The target was an acylphosphatase from Campylobacterota, with this sequence: MKSYKFIISGKVQGVSYRKSIADNANRAKLSGYIKNLPDGKVEAVVTCHEKRLNDFITILKSGSPTSKVSDIKQSSLGSLHNNGFEVR

The starting binder was a nanobody of 125 residues: QVQLQESGGGLVQAGGSLRLSCTTSGFTSNTFKLSWFRQAPGEEREFVGAIWRGIDTTDYADSVEGRFTISRDNAKNTFYLQMNSLKTEDTAVYYCAREGVTSSGGTLRFLIDVWGQGTQVTVSS

Modelled complex:
Amino acid sequence: MKSYKFIISGKVQGVSYRKSIADNANRAKLSGYIKNLPDGKVEAVVTCHEKRLNDFITILKSGSPTSKVSDIKQSSLGSLHNNGFEVR
Amino acid sequence: QVQLQESGGGLVQAGGSLRLSCTTSGFTSNTFKLSWFRQAPGEEREFVGAIWRGIDTTDYADSVEGRFTISRDNAKNTFYLQMNSLKTEDTAVYYCAREGVTSSGGTLRFLIDVWGQGTQVTVSS
């Protein structure tokens, strides 16, 4: 298992984005976290097998009913391992 | 090889119902967006509706909302388009499609990467 980090841009704060992602990630039994960034973007980290990575990416893209995802940037692989999926 | 195959098209009278199937094979992801499109003669393909497999959130075009329903059967790797209260304007070739994801310089891109062959639906008055 590895950790993968994503930075999400768009209308993603104040629109229940983090809650929606966390709910779907927990339902899919994916571990990690999601938090708002000071610049209006969102950071998400998932810890999973590579074969589950597209499942998480699809969850990030699906968003919430009122969010608009304009860009998702995958950055360097994280070294963190987490249990469950939490909102910060 | 990833494939989508539509079935269930045919001739139906206006006001009737028809259920289309989209069978998936070769998929390695359990979560993806599956969309239905349709194309009438001489027109561009138009969006009908979509389901986010794994999440089961759906979205529909205004012209079909309340009349069409998308569902799935994971055991059969099959998605359904239930079409009720059909109108002659619903006559078209119906396609299912999957949205894929690729990476370019660390930025993710989302485009339809697999189309089915289509199934004809004809609604007679």
């Amino acid at each position: 298992m590895k950790s993968y980090k994503f930075i999400i841009s768009g209308k993603v704060q104040g629109v229940s984005y983090r809650k929606s992602i966390a709910d779907n990630a927990n339902r899919a039994k994916l571990s990690g976290y999601i938090k708002n960034l000071p610049d209006g973007k969102v950071e998400a980290v998932v810890t999973c097998h590579e074969k589950r990575l597209n499942d998480f990416i699809t969850i990030l893209k699906s968003g919430s009913p009122t969010s608009k995802v304009s860009d998702i940037k995958q950055s360097s692989l994280g070294s963190l391992h987490n249990n469950g999926f939490e909102v910060r | 090889q990833v494939q989508l195959q539509e079935s269930g098209g045919g001739l139906v009278q206006a006001g009737g119902s028809l259920r289309l199937s989209c069978t998936t094979s070769g998929f390695t992801s359990n979560t993806f967006k599956l969309s239905w499109f349709r194309q009438a003669p001489g027109e561009e393909r138009e969006f009908v509706g979509a389901i986010w497999r794994g999440i089961d959130t759906t979205d529909y075009a205004d012209s079909v909302e309340g009349r069409f329903t998308i569902s799935r059967d994971n055991a059969k790797n099959t998605f359904y388009l239930q079409m009720n209260s059909l109108k002659t304007e619903d006559t078209a070739v119906y396609y299912c499609a999957r949205e894929g994801v690729t990476s370019s310089g660390g930025t993710l891109r989302f485009l339809i990467d697999v189309w089915g062959q289509g199934t004809q639906v004809t609604v007679s008055s």

The site combined a helical stretch of the target, from Leu53 to Ser62, with the strand residues Phe6 and Asp71 to Gln74. In the binder's CDR3, Gly106 and Leu108 formed backbone hydrogen bonds with target Gln74 and Ile72, respectively, while Leu108 and Phe110 rested against target Ile57 and Ile72. Trp52 of CDR2 lay on the helix. Numbering is sequential along each chain and follows no antibody scheme. Nothing was measured in a laboratory: every structure and every effect was a computed prediction.

The first round changed binder glutamate 99 to arginine, and the variant was predicted to bind far worse. Glu99, in CDR3, had no steady contact with the target, yet the arginine variant could not be placed with confidence. The charge reversal may have disturbed the loop itself.

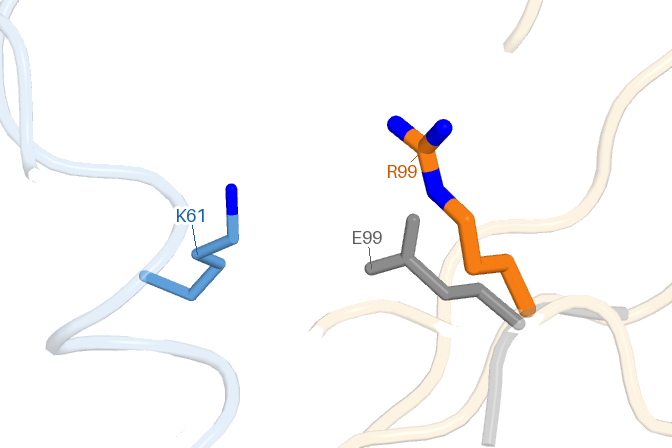
Glutamate 99 to arginine, overlaid on the earlier pose near target Lys61, with the old side chain gray, the new one orange and the target blue. In every panel, a dashed line is a polar contact in that particular model; some don't hold up in repeat predictions, and the text doesn't count them.

With glutamate 99 to aspartate and arginine 109 to lysine, the modelled interaction was essentially undisturbed. Neither CDR3 position engaged the target steadily, before or after. Both substitutions preserved charge, which may explain the tolerance. The starting sequence remained the working design.

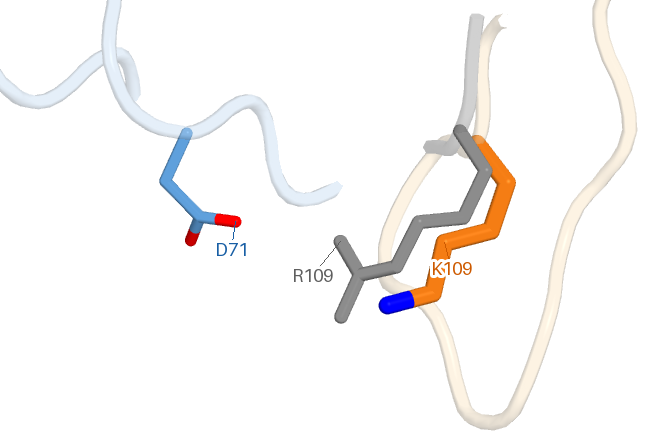
Arginine 109 to lysine, shown with target Asp71.

The mutant combining arginine 109 to leucine with phenylalanine 110 to leucine was expected to bind far less avidly than the working design. Phe110 had spanned helix and strand, touching target Ile57, Lys61 and Ile72, and the mutant had no reliable pose. Loss of that ring was a plausible cause, but could not be separated from loss of the neighbouring charge.

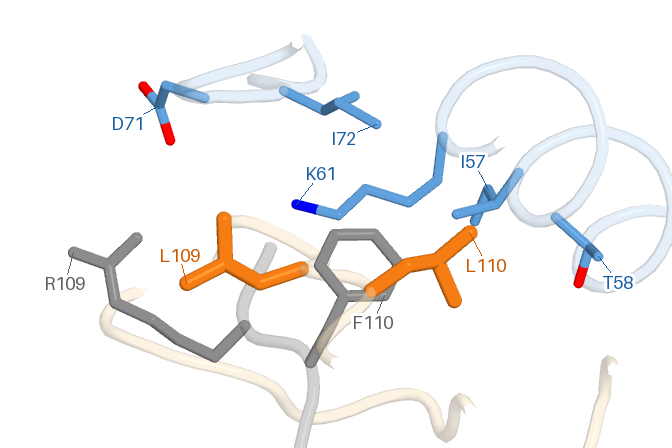
Arginine 109 to leucine and phenylalanine 110 to leucine, with target Ile57, Lys61, Asp71 and Ile72.

A variant carrying isoleucine 55 to leucine and glycine 105 to histidine kept about the same predicted affinity. In CDR2, Ile55 had grazed target Thr58, Ile59 and Ser62, whereas leucine settled against Asn24 and Ile59. Binder position 105 made no lasting contact in either form. Neither substitution was retained.

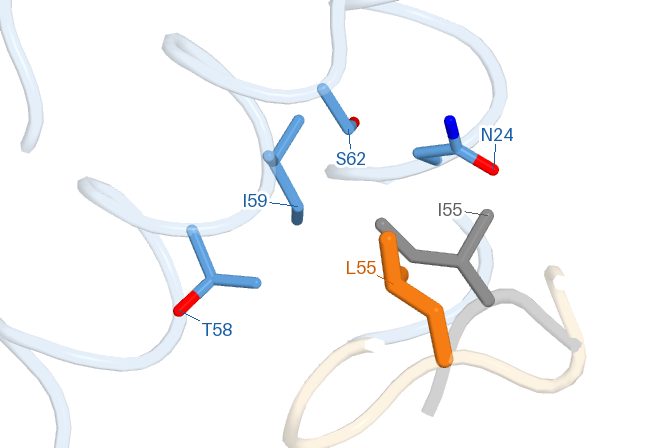
Isoleucine 55 to leucine, among target Asn24, Thr58, Ile59 and Ser62.

For leucine 108 to histidine, the computed binding was worse. Leu108 had covered target Ile57 and Ile72 while pairing with the latter's backbone, and with histidine the complex became uncertain. A polar imidazole was probably a poor partner for two aliphatic side chains.

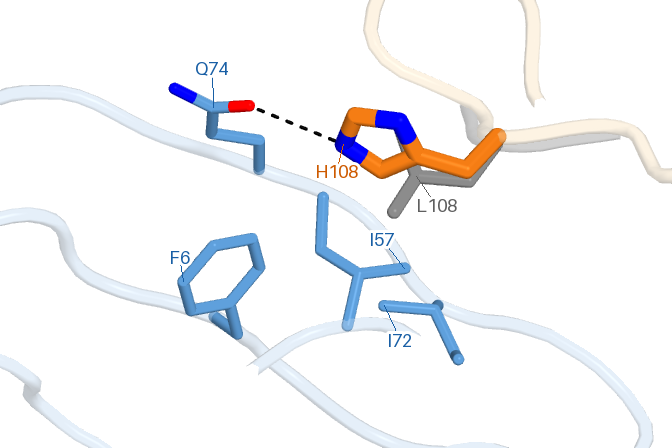
Leucine 108 to histidine, with target Phe6, Ile57, Ile72 and Gln74.

Changing serine 29 to proline undermined the predicted interaction. Ser29, in CDR1, had only brushed target Asn54, so its contacts hardly explained why no dependable pose emerged. Proline restricts the backbone and lacks an amide hydrogen, and may have altered the loop's shape.

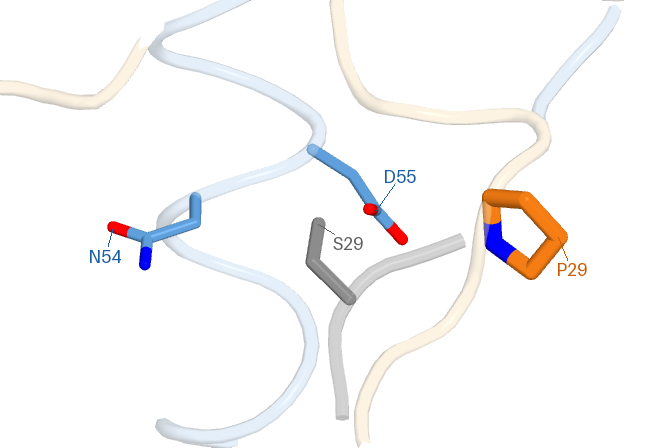
Serine 29 to proline, overlaid on the earlier pose beside target Asn54 and Asp55.

The next mutant joined phenylalanine 32 to leucine with threonine 107 to arginine, and was expected to bind far more avidly. In CDR1, Phe32 had scarcely reached target Thr58, while Leu32 fitted against both Thr58 and Lys61. In CDR3, Thr107 had skimmed target Asp71, Ile72 and Lys73, while the longer, positive Arg107 lay against Asp71 and formed a salt bridge with it. Either closer packing or charge pairing could have contributed, and both substitutions entered the working design.

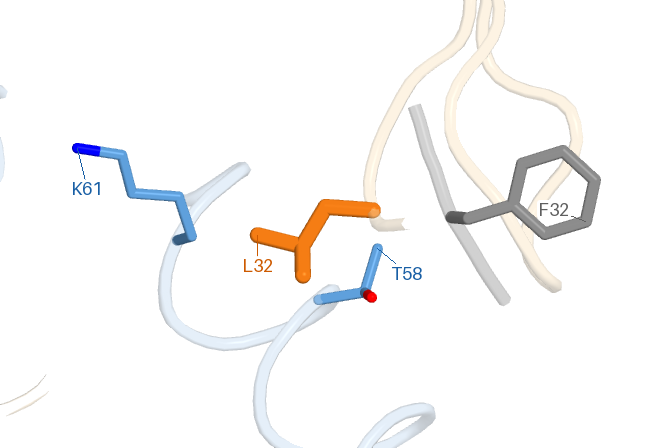
Phenylalanine 32 to leucine, with target Thr58 and Lys61.

The valine 101 to phenylalanine variant roughly matched this new working design in predicted affinity. The ring turned a light touch on target Asn54 and Ile57 into full contact. Elsewhere, binder Ser29 gained a hydrogen bond to target Asn54, and binder Gly105 lost a backbone hydrogen bond to target Lys73. These changes may have offset one another, and valine stayed.

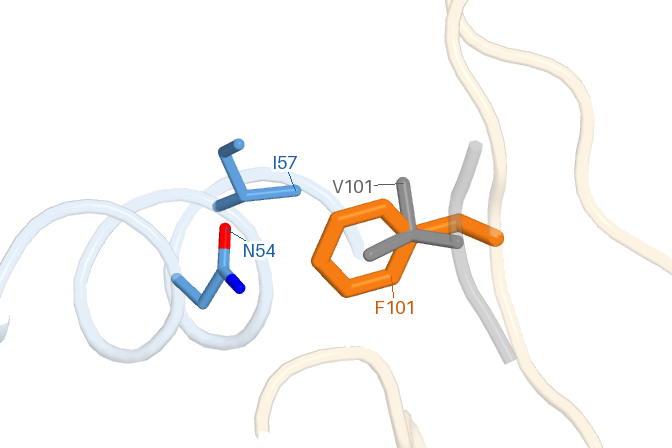
Valine 101 to phenylalanine, beside target Asn54 and Ile57.

For phenylalanine 110 to tyrosine, modelled binding was far worse. Phenylalanine had sat among target Ile57, Lys61 and Ile72, but the tyrosine variant could not be confidently positioned. Since the only addition was a hydroxyl, the site seemed to lack either room or a hydrogen-bonding partner for it.

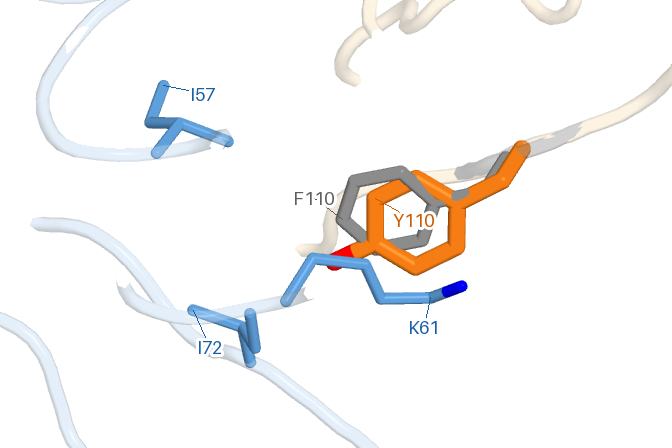
Phenylalanine 110 to tyrosine, among target Ile57, Lys61 and Ile72.

Substitution of tryptophan 52 to leucine left the predicted interaction about as strong as before. The broad indole had covered target Thr58, Lys61 and Ser62, whereas leucine only grazed Thr58 and Ser62. Binder Leu32 shifted from target Thr58 and Lys61 to Asn54, and the bond from binder Gly105 to target Lys73 disappeared. The helix apparently accepted more than one packing arrangement. Tryptophan was kept.

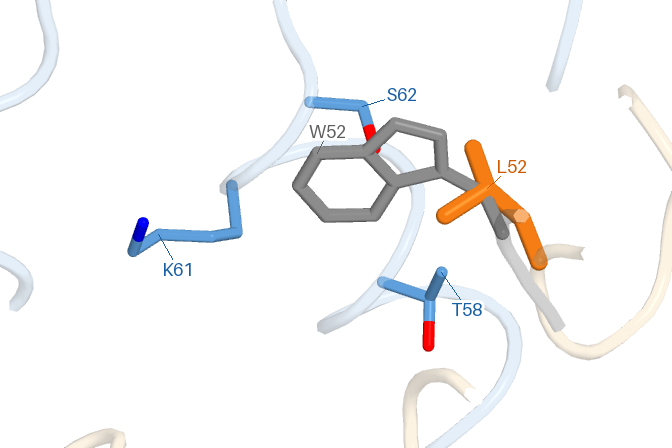
Tryptophan 52 to leucine, with target Thr58, Lys61 and Ser62.

The arginine 107 to tyrosine mutant was expected to bind much as the working design did. Tyrosine gave up the salt bridge to target Asp71 but lay against both Asp71 and Lys73, and binder Gly105 again lost its backbone bond. The salt bridge thus appeared replaceable, perhaps by broader contact with the strand. Arginine remained in place.

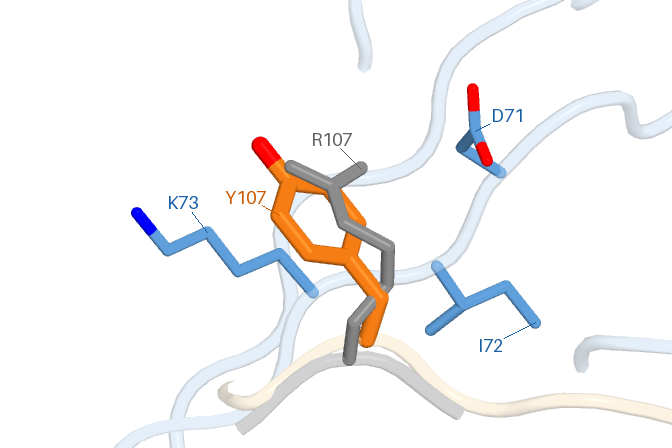
Arginine 107 to tyrosine, alongside target Asp71, Ile72 and Lys73.

The leucine 108 to tyrosine variant gained predicted affinity and became the working design. Tyr108 preserved the contacts with target Ile57 and Ile72, including the backbone bond, and also reached Phe6. A ring larger and more hydrophobic than histidine's probably suited this nonpolar patch. Other contacts moved too: binder Arg53 gained a hydrogen bond to the backbone of target Asn54, and binder Arg107 approached the like charge of target Lys73. Binder Trp52 lost its packing against target Thr58, and binder Gly105 its bond to Lys73.

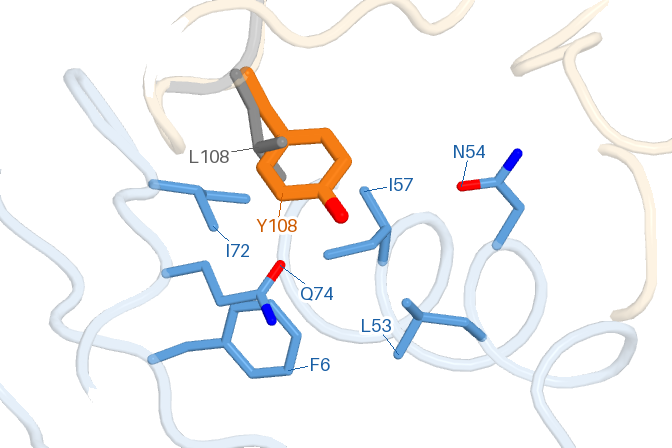
Leucine 108 to tyrosine, with target Phe6, Leu53, Ile57 and Ile72.

For valine 101 to isoleucine, the computed binding was better, and the substitution was carried forward. One extra carbon converted marginal contact with target Asn54 and Ile57 into close packing, with no contacts lost elsewhere. Phenylalanine had reached the same residues without benefit, so a modest, branched extension may have fitted best, although the two were tried in different working designs.

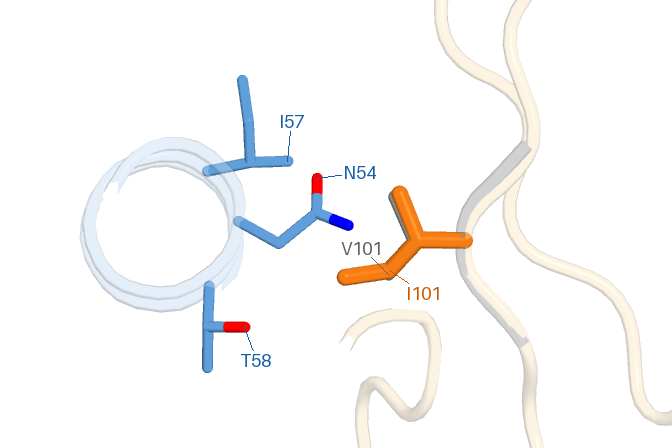
Valine 101 to isoleucine, beside target Asn54, Ile57 and Thr58.

With arginine 107 to tyrosine and tyrosine 108 to glycine, the predicted interaction was severely undermined. The pair removed the salt bridge to target Asp71 and the ring lying on Phe6, Ile57 and Ile72, and no trustworthy pose remained. Because Tyr107 alone had been tolerated earlier, suspicion fell on glycine, which would leave the patch uncovered and loosen the backbone.

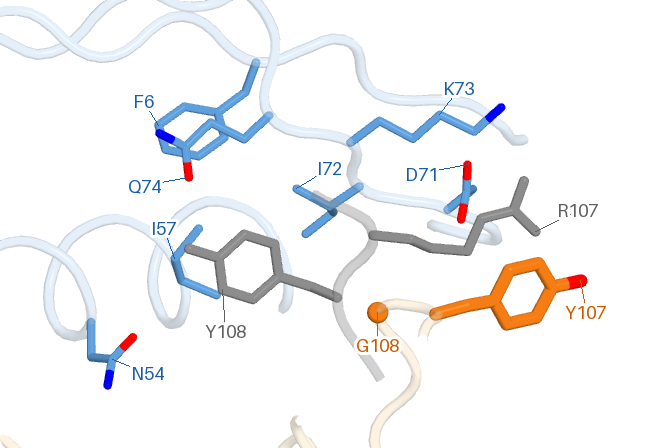
Arginine 107 to tyrosine and tyrosine 108 to glycine, overlaid on the earlier pose with target Phe6, Ile57, Asp71, Ile72 and Lys73.

The mutant bearing isoleucine 55 to phenylalanine and phenylalanine 110 to glycine was expected to bind less avidly than the working design. Binder Phe55 kept isoleucine's contact with target Ile59 and added Asn24 and Arg27, while binder Arg53 gained a hydrogen bond to target Thr58. Gly110, however, surrendered target Ile57 and Ile72 and scarcely met Lys61, a loss that probably outweighed those additions.

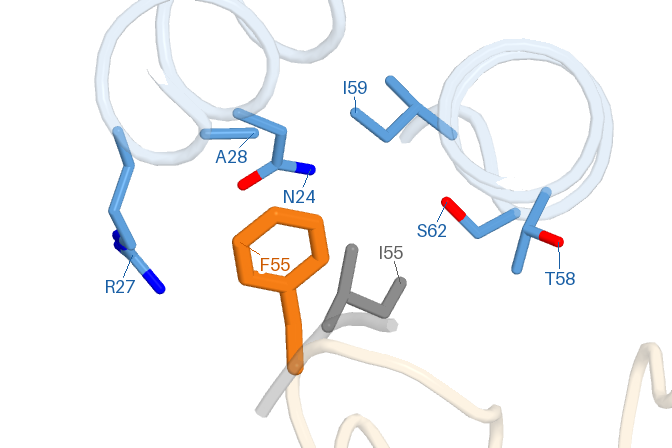
Isoleucine 55 to phenylalanine in the double mutant, with target Asn24, Arg27, Thr58 and Ile59.

Made alone, isoleucine 55 to phenylalanine left the predicted affinity about level and was not adopted. The ring exchanged target Ile59 for Asn24, Arg27 and Ala28. Binder Arg53 settled against target Asn54 and Thr58, while binder Ile101 lost its packing against target Ile57. This neutral result pointed to Gly110 as the source of the preceding round's decline.

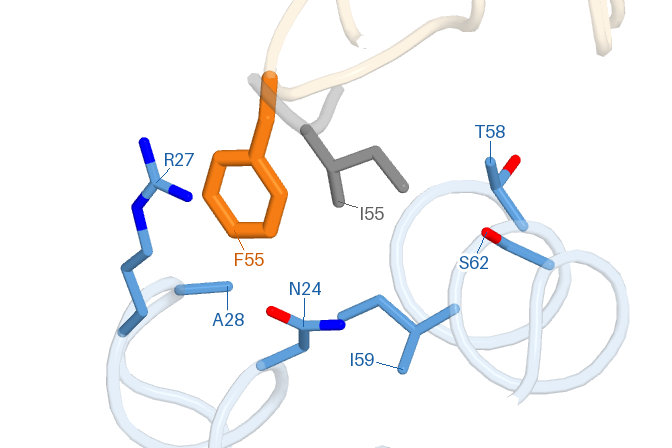
Isoleucine 55 to phenylalanine alone, with target Asn24, Arg27, Ala28 and Ile59.

For tyrosine 108 to tryptophan, modelled binding was little different. The indole retained tyrosine's contacts, extended to target Leu53 and Gln74, and formed a hydrogen bond with the latter, but binder Ile101 no longer pressed against target Ile57. The larger ring may have gained contact at its neighbour's expense, and tyrosine was kept.

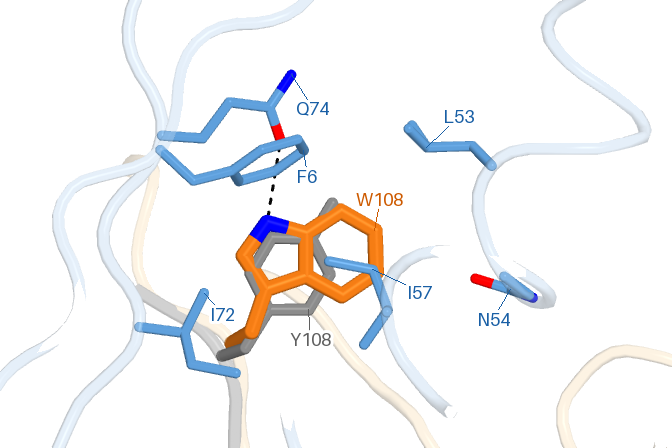
Tyrosine 108 to tryptophan, with target Phe6, Leu53, Ile57, Ile72 and Gln74.

The best design overall carried phenylalanine 32 to leucine, valine 101 to isoleucine, threonine 107 to arginine and leucine 108 to tyrosine. It had a confidently modelled interface and was predicted to bind far better than the start. Its sequence was: QVQLQESGGGLVQAGGSLRLSCTTSGFTSNTLKLSWFRQAPGEEREFVGAIWRGIDTTDYADSVEGRFTISRDNAKNTFYLQMNSLKTEDTAVYYCAREGITSSGGRYRFLIDVWGQGTQVTVSS

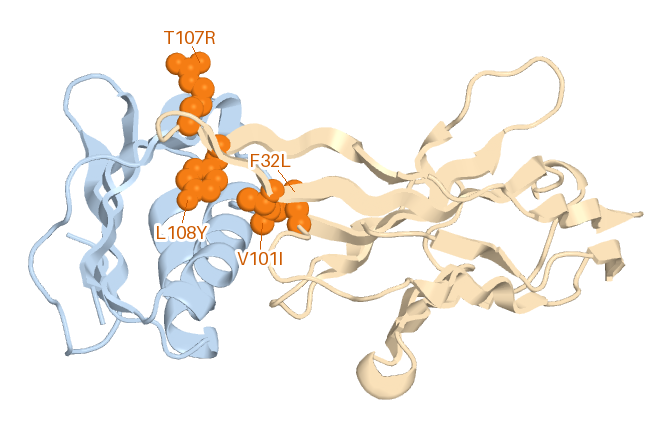
The final complex, with the target pale blue, the binder pale orange and the side chains that differ from the start as orange spheres.

Against this target, the predictions favored a CDR3 that paired its backbone with target Ile72 and Gln74 and covered the nonpolar surface between strand and helix. On the binder, that meant phenylalanine at 110, a large aromatic such as tyrosine or tryptophan at 108, and isoleucine at 101. Leu32 on the target helix and Arg107 beside target Asp71 were favored as a pair, although tyrosine served about as well at 107. Binder positions 52 and 55 accepted the other hydrophobic side chains tried, without gain.

The predictions disfavored histidine at binder position 108, tyrosine at 110 and, judging from paired substitutions, glycine at either. They also argued against proline at 29 and against exchanging the acidic residue at 99 for arginine, even though those positions had made little or no contact with the target at the start.